Substitutions in a nanobody directed against UPF0235 protein A3840_02065

The target is the UPF0235 protein A3840_02065 from Alphaproteobacteria. Its binding site comprises the N-terminal tail, neighbouring β-strands and the C-terminal helix.

Target sequence: MQASGLILHVRVTPNAGRDAIMGVESRDDGTSVLRVRVAAVPDKGKANAALMALLARALDVPKSSLSLVSGETGRIKALAVKGDADLLAARARALA

Starting nanobody (VHH) sequence: EVQLVESGGGLVQAGGSLRLSCVASGITIGGRPLAWYRQPPGNERDWVATIVLVIEMYADSVKGRFTVSRDNAKNTLYLQMNSLEPEDTATYYCWDEPTKIWGQGTLVTVSS

Here is the predicted structure of the unmutated complex.
């Protein structure tokens, strides 16, 4: 199996007390999201930048490896993470 | 007993769309690592997509055209296939990574 990265689904709570990854939320509609809190306000991409910085640290990748696929203005987001897909999947599963 | 049953295959013209379903019994899909594979005629079985927890992974050949998803209430894994090409012609299988159980497959034929 050879892939050039993965798609990660998250739900962001901005304007929180601190940056934190809160675990996986499983929903009856067949969706799962990684719950993430960021201290940054939800203003003009500040929350998105904080989210990507937090996830880059958690996944041990450069911030430039992350990009938004969907949800730029919403709380539910999908991010593309470039790199070795197997390694990144193992790191992402550890965050759950 | 773990069973995976695929459906939704058929004949479709190039550029068309199909949604495949894989209904599971004997397991709860949840955040389980599940995958779609395909076997083109006369070829080996190739990986297509994997879903596990909050992660989706795709073979480069289908990225942007195919979407894997699941509905936990129906215990069903889906593969939405858009912008189909003749090269997508194959028997599609769902696969449960923990048990190594395959479904029986559903045939997709894409005509030009």
């Amino acid at each position: 199996m050879q892939a050039s990265g993965l798609i990660l689904h998250v739900r962001v709570t901005p304007n929180a007390g601190r940056d934190a990854i809160m675990g996986v939320e499983s929903r009856d509609d067949g969706t799962s999201v990684l719950r993430v809190r960021v201290a940054a306000v939800p203003d003009k991409g500040k929350a998105n930048a904080a989210l990507m910085a937090l996830l880059a640290r958690a996944l041990d990748v450069p911030k430039s490896s992350l990009s938004l696929v969907s949800g730029e203005t919403g709380r539910i987001k999908a991010l593309a993470v470039k790199g070795d897909a197997d390694l990144l999947a193992a790191r992402a599963r550890a965050l759950a | 007993e773990v069973q995976l049953v695929e459906s939704g295959g058929g004949l479709v013209q190039a550029g068309g769309s199909l949604r495949l379903s894989c209904v599971a019994s004997g397991i709860t899909i949840g955040g389980r690592p599940l995958a779609w594979y395909r076997q083109p005629p006369g070829n080996e079985r190739d990986w297509v997509a994997t879903i596990v927890l909050v992660i989706e992974m795709y073979a480069d050949s289908v990225k942007g055209r195919f979407t894997v998803s699941r509905d936990n209430a129906k215990n069903t894994l889906y593969l939405q296939m858009n912008s189909l090409e003749p090269e997508d012609t194959a028997t599609y299988y769902c696969w449960d990574e923990p048990t190594k159980i395959w479904g029986q497959g559903t045939l997709v034929t894409v005509s030009s």

All structures and effects on binding described here come from computation, not experiment. Numbering is sequential along each chain. Every substitution is in the binder, and each variant is compared with the baseline, the best design so far.

Initially, the binder's CDR2 makes most of the contacts. Its Val54 and Glu56 form backbone hydrogen bonds with target His9 and Ile7, respectively. In the framework, Trp47 lies against target Met1 and Ala3, while Asp60 and Lys63 hydrogen-bond to target Ser4.

The first variant, p.Val52Ile with p.Leu53Val, alters two residues that rest against target Arg93. Where these substitutions are made, predicted affinity is essentially preserved. Ile52 keeps its contact, while Val53 shifts to target Val24, suggesting some room for exchanges among aliphatic side chains. The starting design remains the baseline.

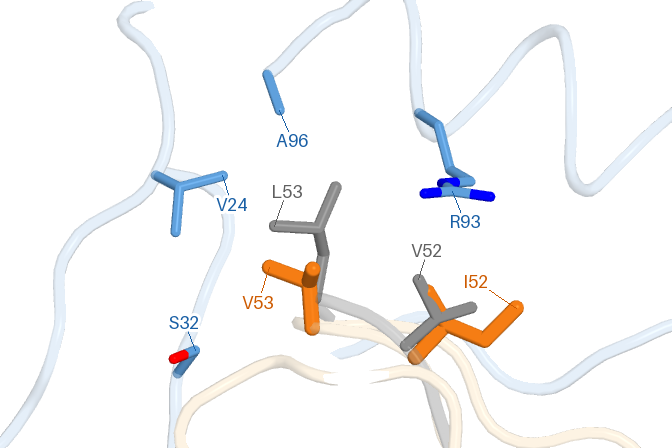
Substitutions p.Val52Ile and p.Leu53Val, with old side chains in gray, new ones in orange and target Val24, Ser32, Arg93 and Ala96 in blue. These views use one predicted model apiece and draw its polar contacts as dashes; the text goes by what most predictions agree on, which may be fewer bonds.

In p.Met57Glu with p.Tyr58Leu, the outgoing methionine contacts target Leu6, Ala85 and Ala89, and the tyrosine grazes target Ala3 and Ile7. When this pair enters the baseline, predicted binding declines sharply. No reliable complex emerges. Placing a carboxylate on a nonpolar patch is a plausible cause, although the loss of the aromatic ring may contribute.

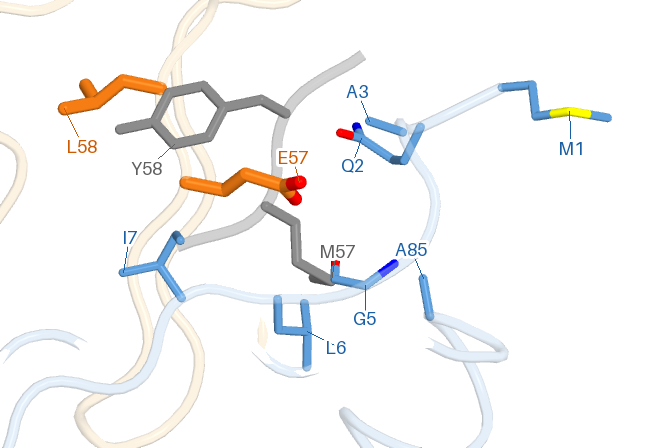
Substitutions p.Met57Glu and p.Tyr58Leu, with target residues including Ala3, Leu6, Ile7 and Ala85.

Variant p.Glu56Pro with p.Tyr58Trp replaces the same tyrosine and a glutamate that bonds to the backbone of target Ile7 and also touches and hydrogen-bonds to target His9. Computed affinity turns out far lower. The binder cannot be placed with confidence. Proline lacks an amide hydrogen and restricts the backbone, so it probably disrupts pairing with the target strand, though its effect is not isolated.

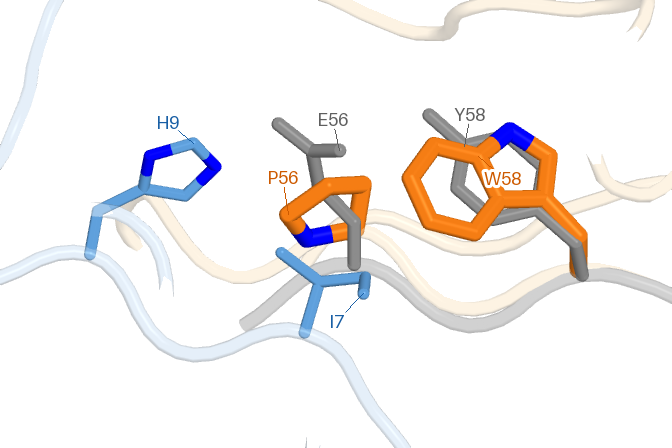
Substitutions p.Glu56Pro and p.Tyr58Trp, laid onto the baseline pose beside target Ile7 and His9.

The pair p.Val52Gln and p.Val54Ala replaces one valine beside target Arg93 and another among target Leu8, Val24, Ser32, Val33 and Leu34. This variant behaves in the model as an improved binder and becomes the baseline. Gln52 adds a hydrogen bond to target Arg93, while Ala54 keeps the backbone bond but packs against only target Val33. Elsewhere, Leu53 reaches target Val24, Asp60 and Arg70 bond to the backbones of target Ser4 and Gly30, respectively, and Ile55 leaves target Ala89. The added polar contacts may outweigh the lost packing.

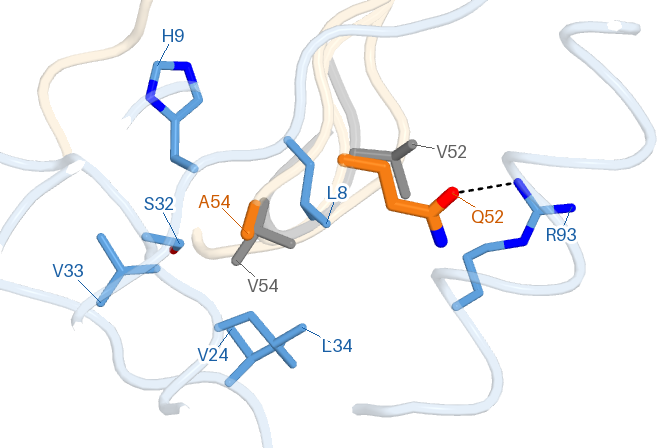
Substitutions p.Val52Gln and p.Val54Ala, with target residues including Leu8, His9, Val33 and Arg93.

Next, p.Ala54Gly with p.Glu56Lys changes both residues that pair with the target backbone at His9 and Ile7. With these substitutions, predicted affinity falls steeply, and the bound arrangement is uncertain. Glycine may make the paired segment too flexible, and lysine cannot accept a side-chain hydrogen bond as glutamate can.

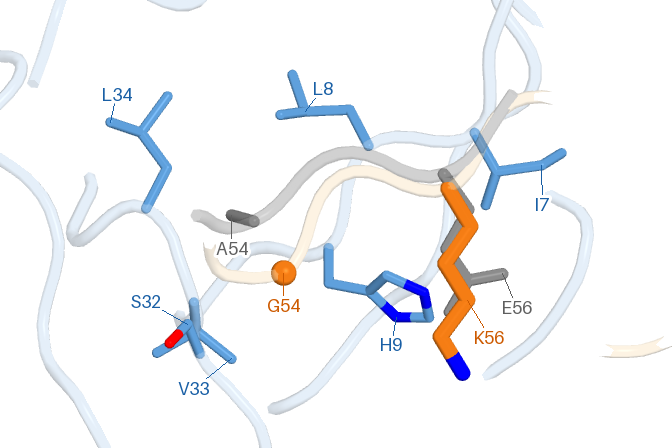
Substitutions p.Ala54Gly and p.Glu56Lys, superimposed on the baseline pose near target Ile7, His9 and Val33.

Variant p.Ile55Val with p.Tyr58Asp shortens an isoleucine lying against target Leu6 and Ala92 and removes a ring that skims target Gln2, Ala3 and Ile7. On introducing the pair, modelled binding weakens greatly. There is no dependable structure to inspect, but reduced nonpolar packing, the new charge or both could be responsible.

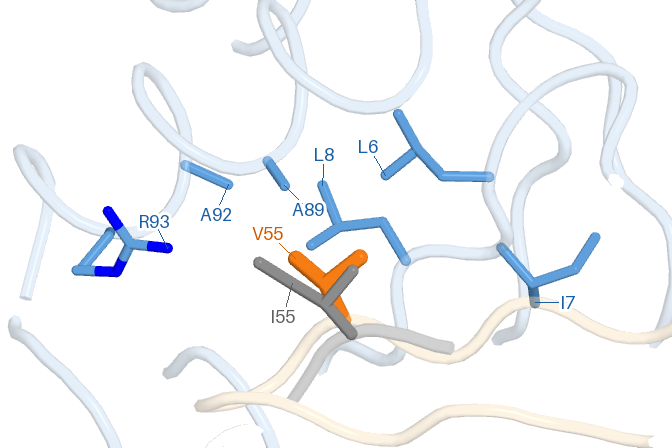
Substitution p.Ile55Val, with target residues including Leu6, Ala89, Ala92 and Arg93.

Substitutions p.Gln52Leu and p.Glu56Leu replace residues that hydrogen-bond to target Arg93 and His9, respectively. Expected affinity comes out lower. The leucines still touch those partners, and Leu56 retains the backbone bond to target Ile7, but both side-chain hydrogen bonds disappear. Lys63 and Arg70 also lose bonds to the target backbone. Nonpolar contact apparently does not make up for these losses.

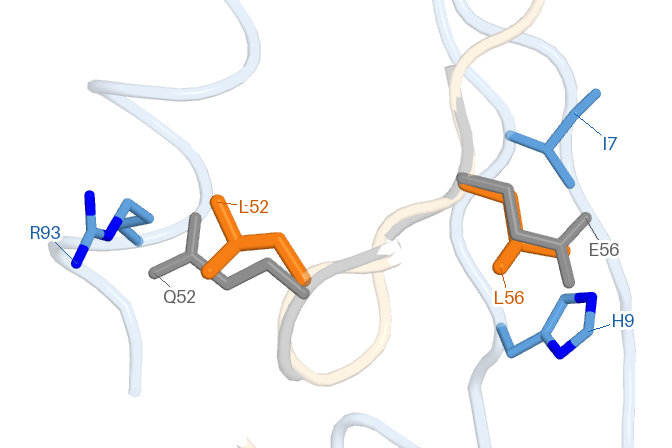
Substitutions p.Gln52Leu and p.Glu56Leu beside target Ile7, His9 and Arg93.

In p.Gly30Asn with p.Gln52Val, a CDR1 glycine with no stable target contact gains a side chain, and the glutamine bonded to target Arg93 reverts to valine. The variant is predicted to be a stronger binder and becomes the baseline. Asn30 hydrogen-bonds to target Ser26. Val52 and Leu53 both contact target Arg93, which gains a salt bridge from CDR3 Glu97. These gains plausibly offset the lost hydrogen bonds of binder Gln52 and Arg70.

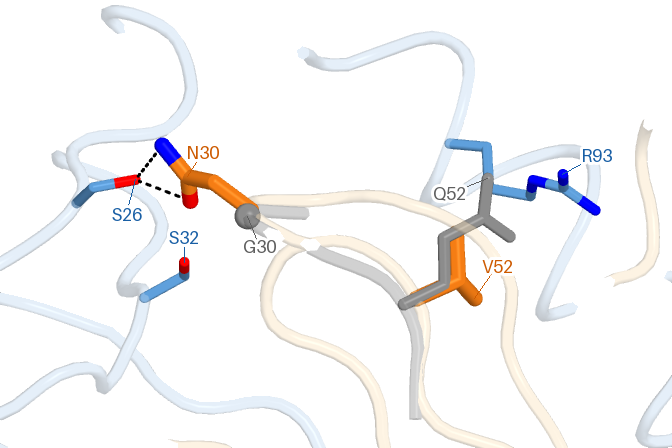
Substitutions p.Gly30Asn and p.Gln52Val with target Ser26, Ser32 and Arg93.

The pair p.Pro33Gly and p.Ala54Met replaces a proline that only brushes target Arg93 and the alanine against target Val33. Where both are made, predicted affinity climbs, and the variant is carried forward as the baseline. Met54 keeps the backbone bond and contacts target Leu8, His9, Val24, Val33, Leu34 and Ala92. Ile55 gains contact with target Arg93, while Leu53 leaves target Val24. Filling the largely nonpolar pocket between strands and helix is the likely benefit, although Gly33, which makes no lasting contact, could act indirectly.

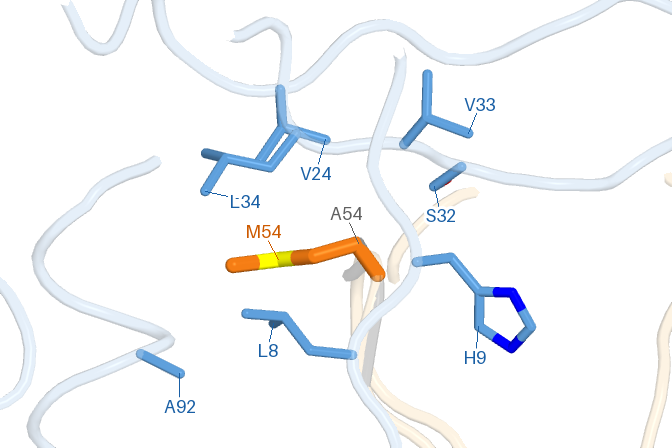
Substitution p.Ala54Met among target Leu8, His9, Val24, Ser32, Val33, Leu34 and Ala92.

Variant p.Val52Tyr with p.Tyr58His changes the valine beside target Arg93 and the tyrosine loosely adjoining target Gln2, Ala3 and Ile7. When these enter the baseline, computed binding declines. Both new residues keep the same partners, but Asn30 and Lys63 lose hydrogen bonds to target Ser26 and Ser4, and Glu56 no longer packs against target His9. These scattered losses suggest a shift in how the binder sits.

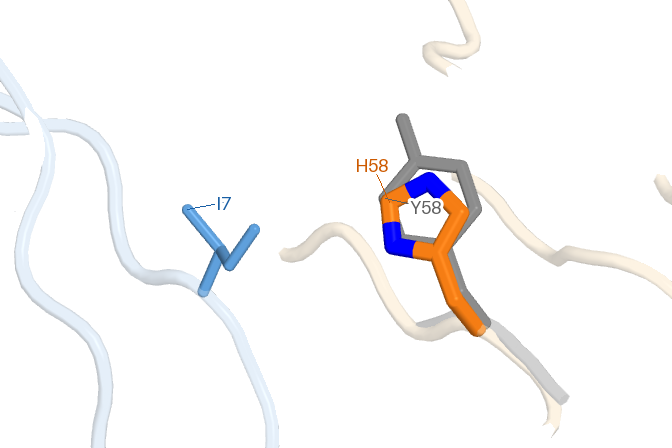
Substitution p.Tyr58His beside target Ile7.

Substitutions p.Val52Gly and p.Met54Ala remove the side chain against target Arg93 and truncate the one in the pocket. Predicted affinity proves much lower, and no trustworthy pose is obtained. Earlier baselines accommodate Ala54, so the size of the loss may reflect its combination with flexible glycines at binder positions 33 and 52.

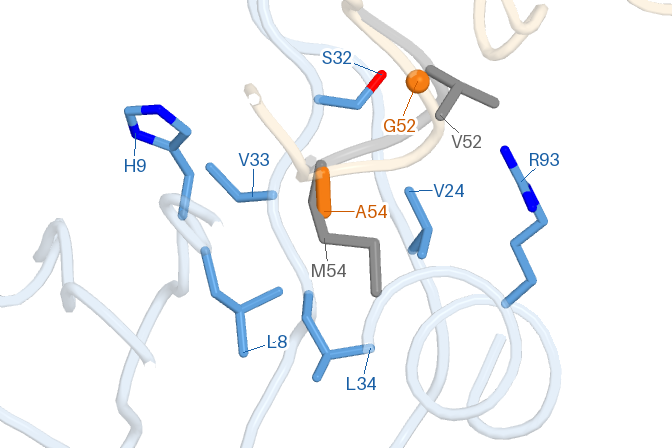
Substitutions p.Val52Gly and p.Met54Ala, with target residues including Leu8, Val24, Leu34 and Arg93.

In p.Asn30Leu with p.Tyr58Phe, the asparagine bonded to target Ser26 is replaced, and the peripheral tyrosine loses its hydroxyl. The variant is modelled as roughly equivalent to the baseline, which is retained. Leu30 lies against target Ser26 and Gly30, and Phe58 keeps the same faint contacts. Packing at binder position 30 can apparently stand in for the hydrogen bond.

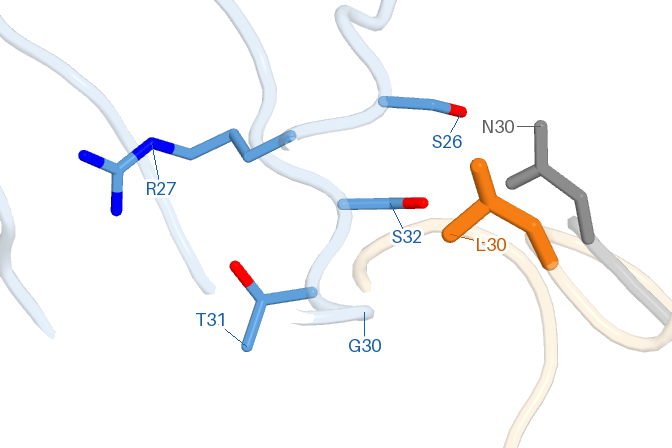
Substitution p.Asn30Leu, with target residues including Ser26, Arg27 and Gly30.

The pair p.Ile55Asp and p.Glu56His alters the isoleucine against target Leu6, Ala92 and Arg93 and the glutamate bonded to target Ile7 and His9. With both in place, expected affinity drops heavily. The model yields no convincing complex. Aspartate would be costly to bury on this mostly nonpolar surface, and histidine may not reproduce the glutamate's interactions.

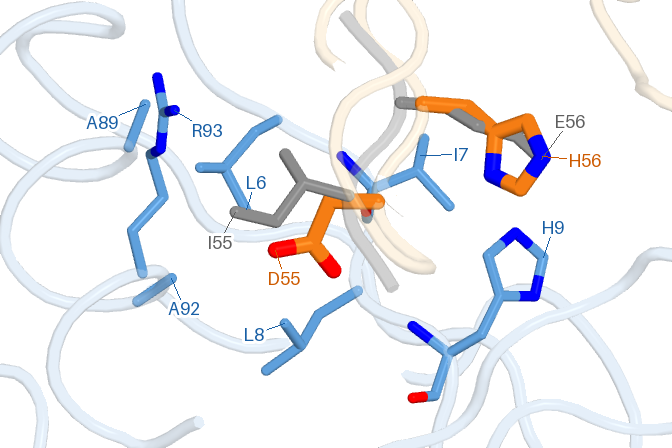
Substitutions p.Ile55Asp and p.Glu56His, laid onto the baseline pose near target Leu6, Ile7, His9, Ala92 and Arg93.

Variant p.Leu53Ile with p.Ala59Leu changes a leucine touching target Arg93 and an alanine just within reach of target Gln2. When the pair is introduced, predicted binding holds steady, so the baseline stays. Ile53 adds contacts with target Val24 and Ala96, and Leu59 settles against target Gln2. The contacts alone do not explain why this extra packing brings no gain.

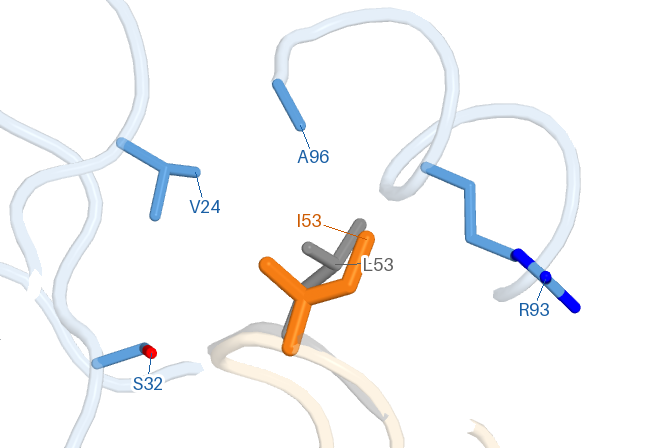
Substitution p.Leu53Ile with target Val24, Ser32, Arg93 and Ala96.

Substitutions p.Asn30Gln and p.Tyr58Trp lengthen the amide bonded to target Ser26 and enlarge the ring near the target's N-terminus. Computed affinity turns out about the same, and neither is kept. Gln30 both bonds to and rests against target Ser26, while Trp58 only grazes target Ala3. This tolerance of tryptophan points to proline as the likelier problem in the earlier p.Glu56Pro variant.

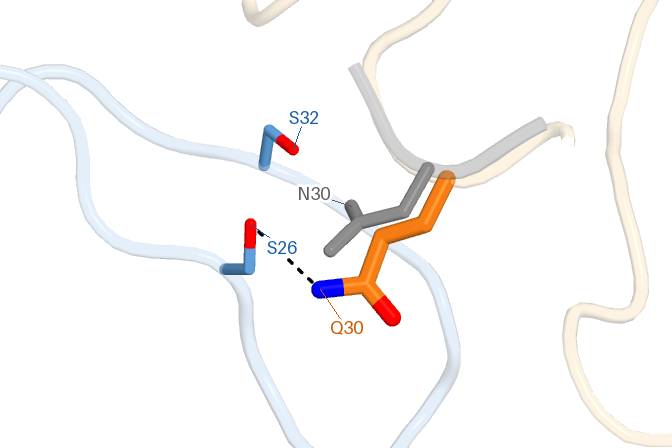
Substitution p.Asn30Gln beside target Ser26 and Ser32.

In p.Met54Ala with p.Ile55Leu, the pocket methionine is shortened and its neighbour against target Leu6, Ala92 and Arg93 changes its branching. The variant is predicted to be a severely compromised binder. Its placement on the target is unresolved. Emptying the pocket while reshaping the adjacent side chain probably removes too much central packing, but the two effects cannot be separated.

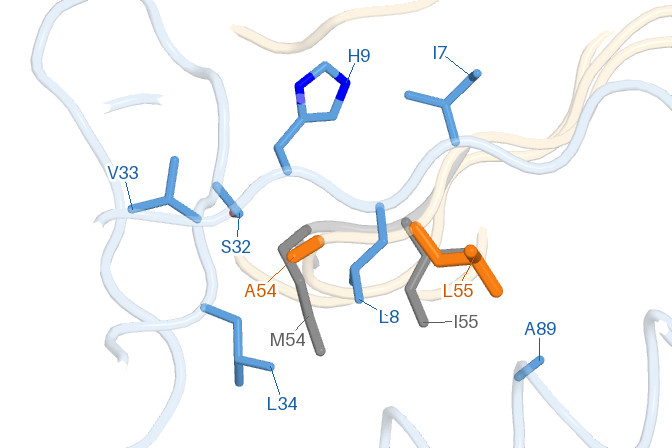
Substitutions p.Met54Ala and p.Ile55Leu, with target residues including Leu8, His9, Val33, Leu34 and Ala89.

The pair p.Leu53Arg and p.Ile55Tyr replaces two residues that contact target Arg93, the isoleucine also touching target Leu6 and Ala92. Where these are made, modelled affinity falls a long way. Tyr55 keeps those partners, adds target Leu8 and Ala89, and hydrogen-bonds to target Arg93. However, Arg53 moves to target Val24, and Met54 loses its packing against target His9. Crowding by the ring or repulsion between the arginines may outweigh the added contacts.

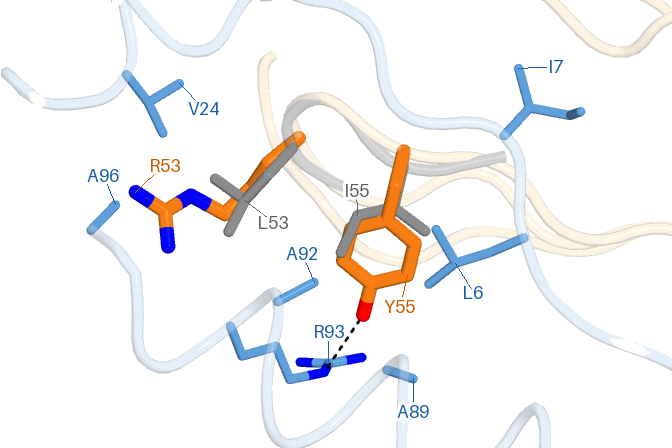
Substitutions p.Leu53Arg and p.Ile55Tyr, with target residues including Leu6, Val24, Ala89, Ala92 and Arg93.

The best design overall differs from the start by p.Gly30Asn, p.Pro33Gly and p.Val54Met, with position 52 back at valine. It is predicted to bind far better than the starting nanobody, and its interface is modelled with confidence.

Final nanobody sequence: EVQLVESGGGLVQAGGSLRLSCVASGITINGRGLAWYRQPPGNERDWVATIVLMIEMYADSVKGRFTVSRDNAKNTLYLQMNSLEPEDTATYYCWDEPTKIWGQGTLVTVSS

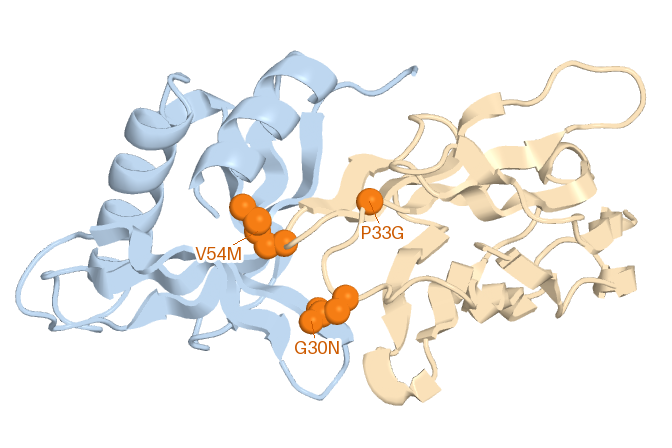
The whole final complex, with the target in pale blue, the binder in pale orange and side chains that differ from the start as orange spheres.

For this target, the predictions favor a CDR2 whose positions 54 and 56 pair with the target backbone at His9 and Ile7, supported by well-fitted nonpolar side chains. Because substitutions come in pairs, preferences at single positions remain inferences. The favored core has a long, flexible methionine at 54 for the pocket, isoleucine at 55 between target Leu6 and the helix, glutamate at 56 to bond with target His9, and methionine at 57 against target Met1, Leu6 and Ala89.

Around that core, the predictions favor modest aliphatic residues at binder positions 52 and 53 beside target Arg93, with Glu97 supplying the opposite charge. Position 30 suits an amide or leucine that reaches target Ser26, and position 58 accepts tyrosine, phenylalanine or tryptophan. Framework Trp47, Asp60 and Lys63 hold the target's N-terminal tail. The poorly ranked variants argue against proline or loss of glutamate at 56, new charges at 53, 55, 57 or 58, any tested replacement of Ile55, and shrinking Met54 while also altering its neighbours.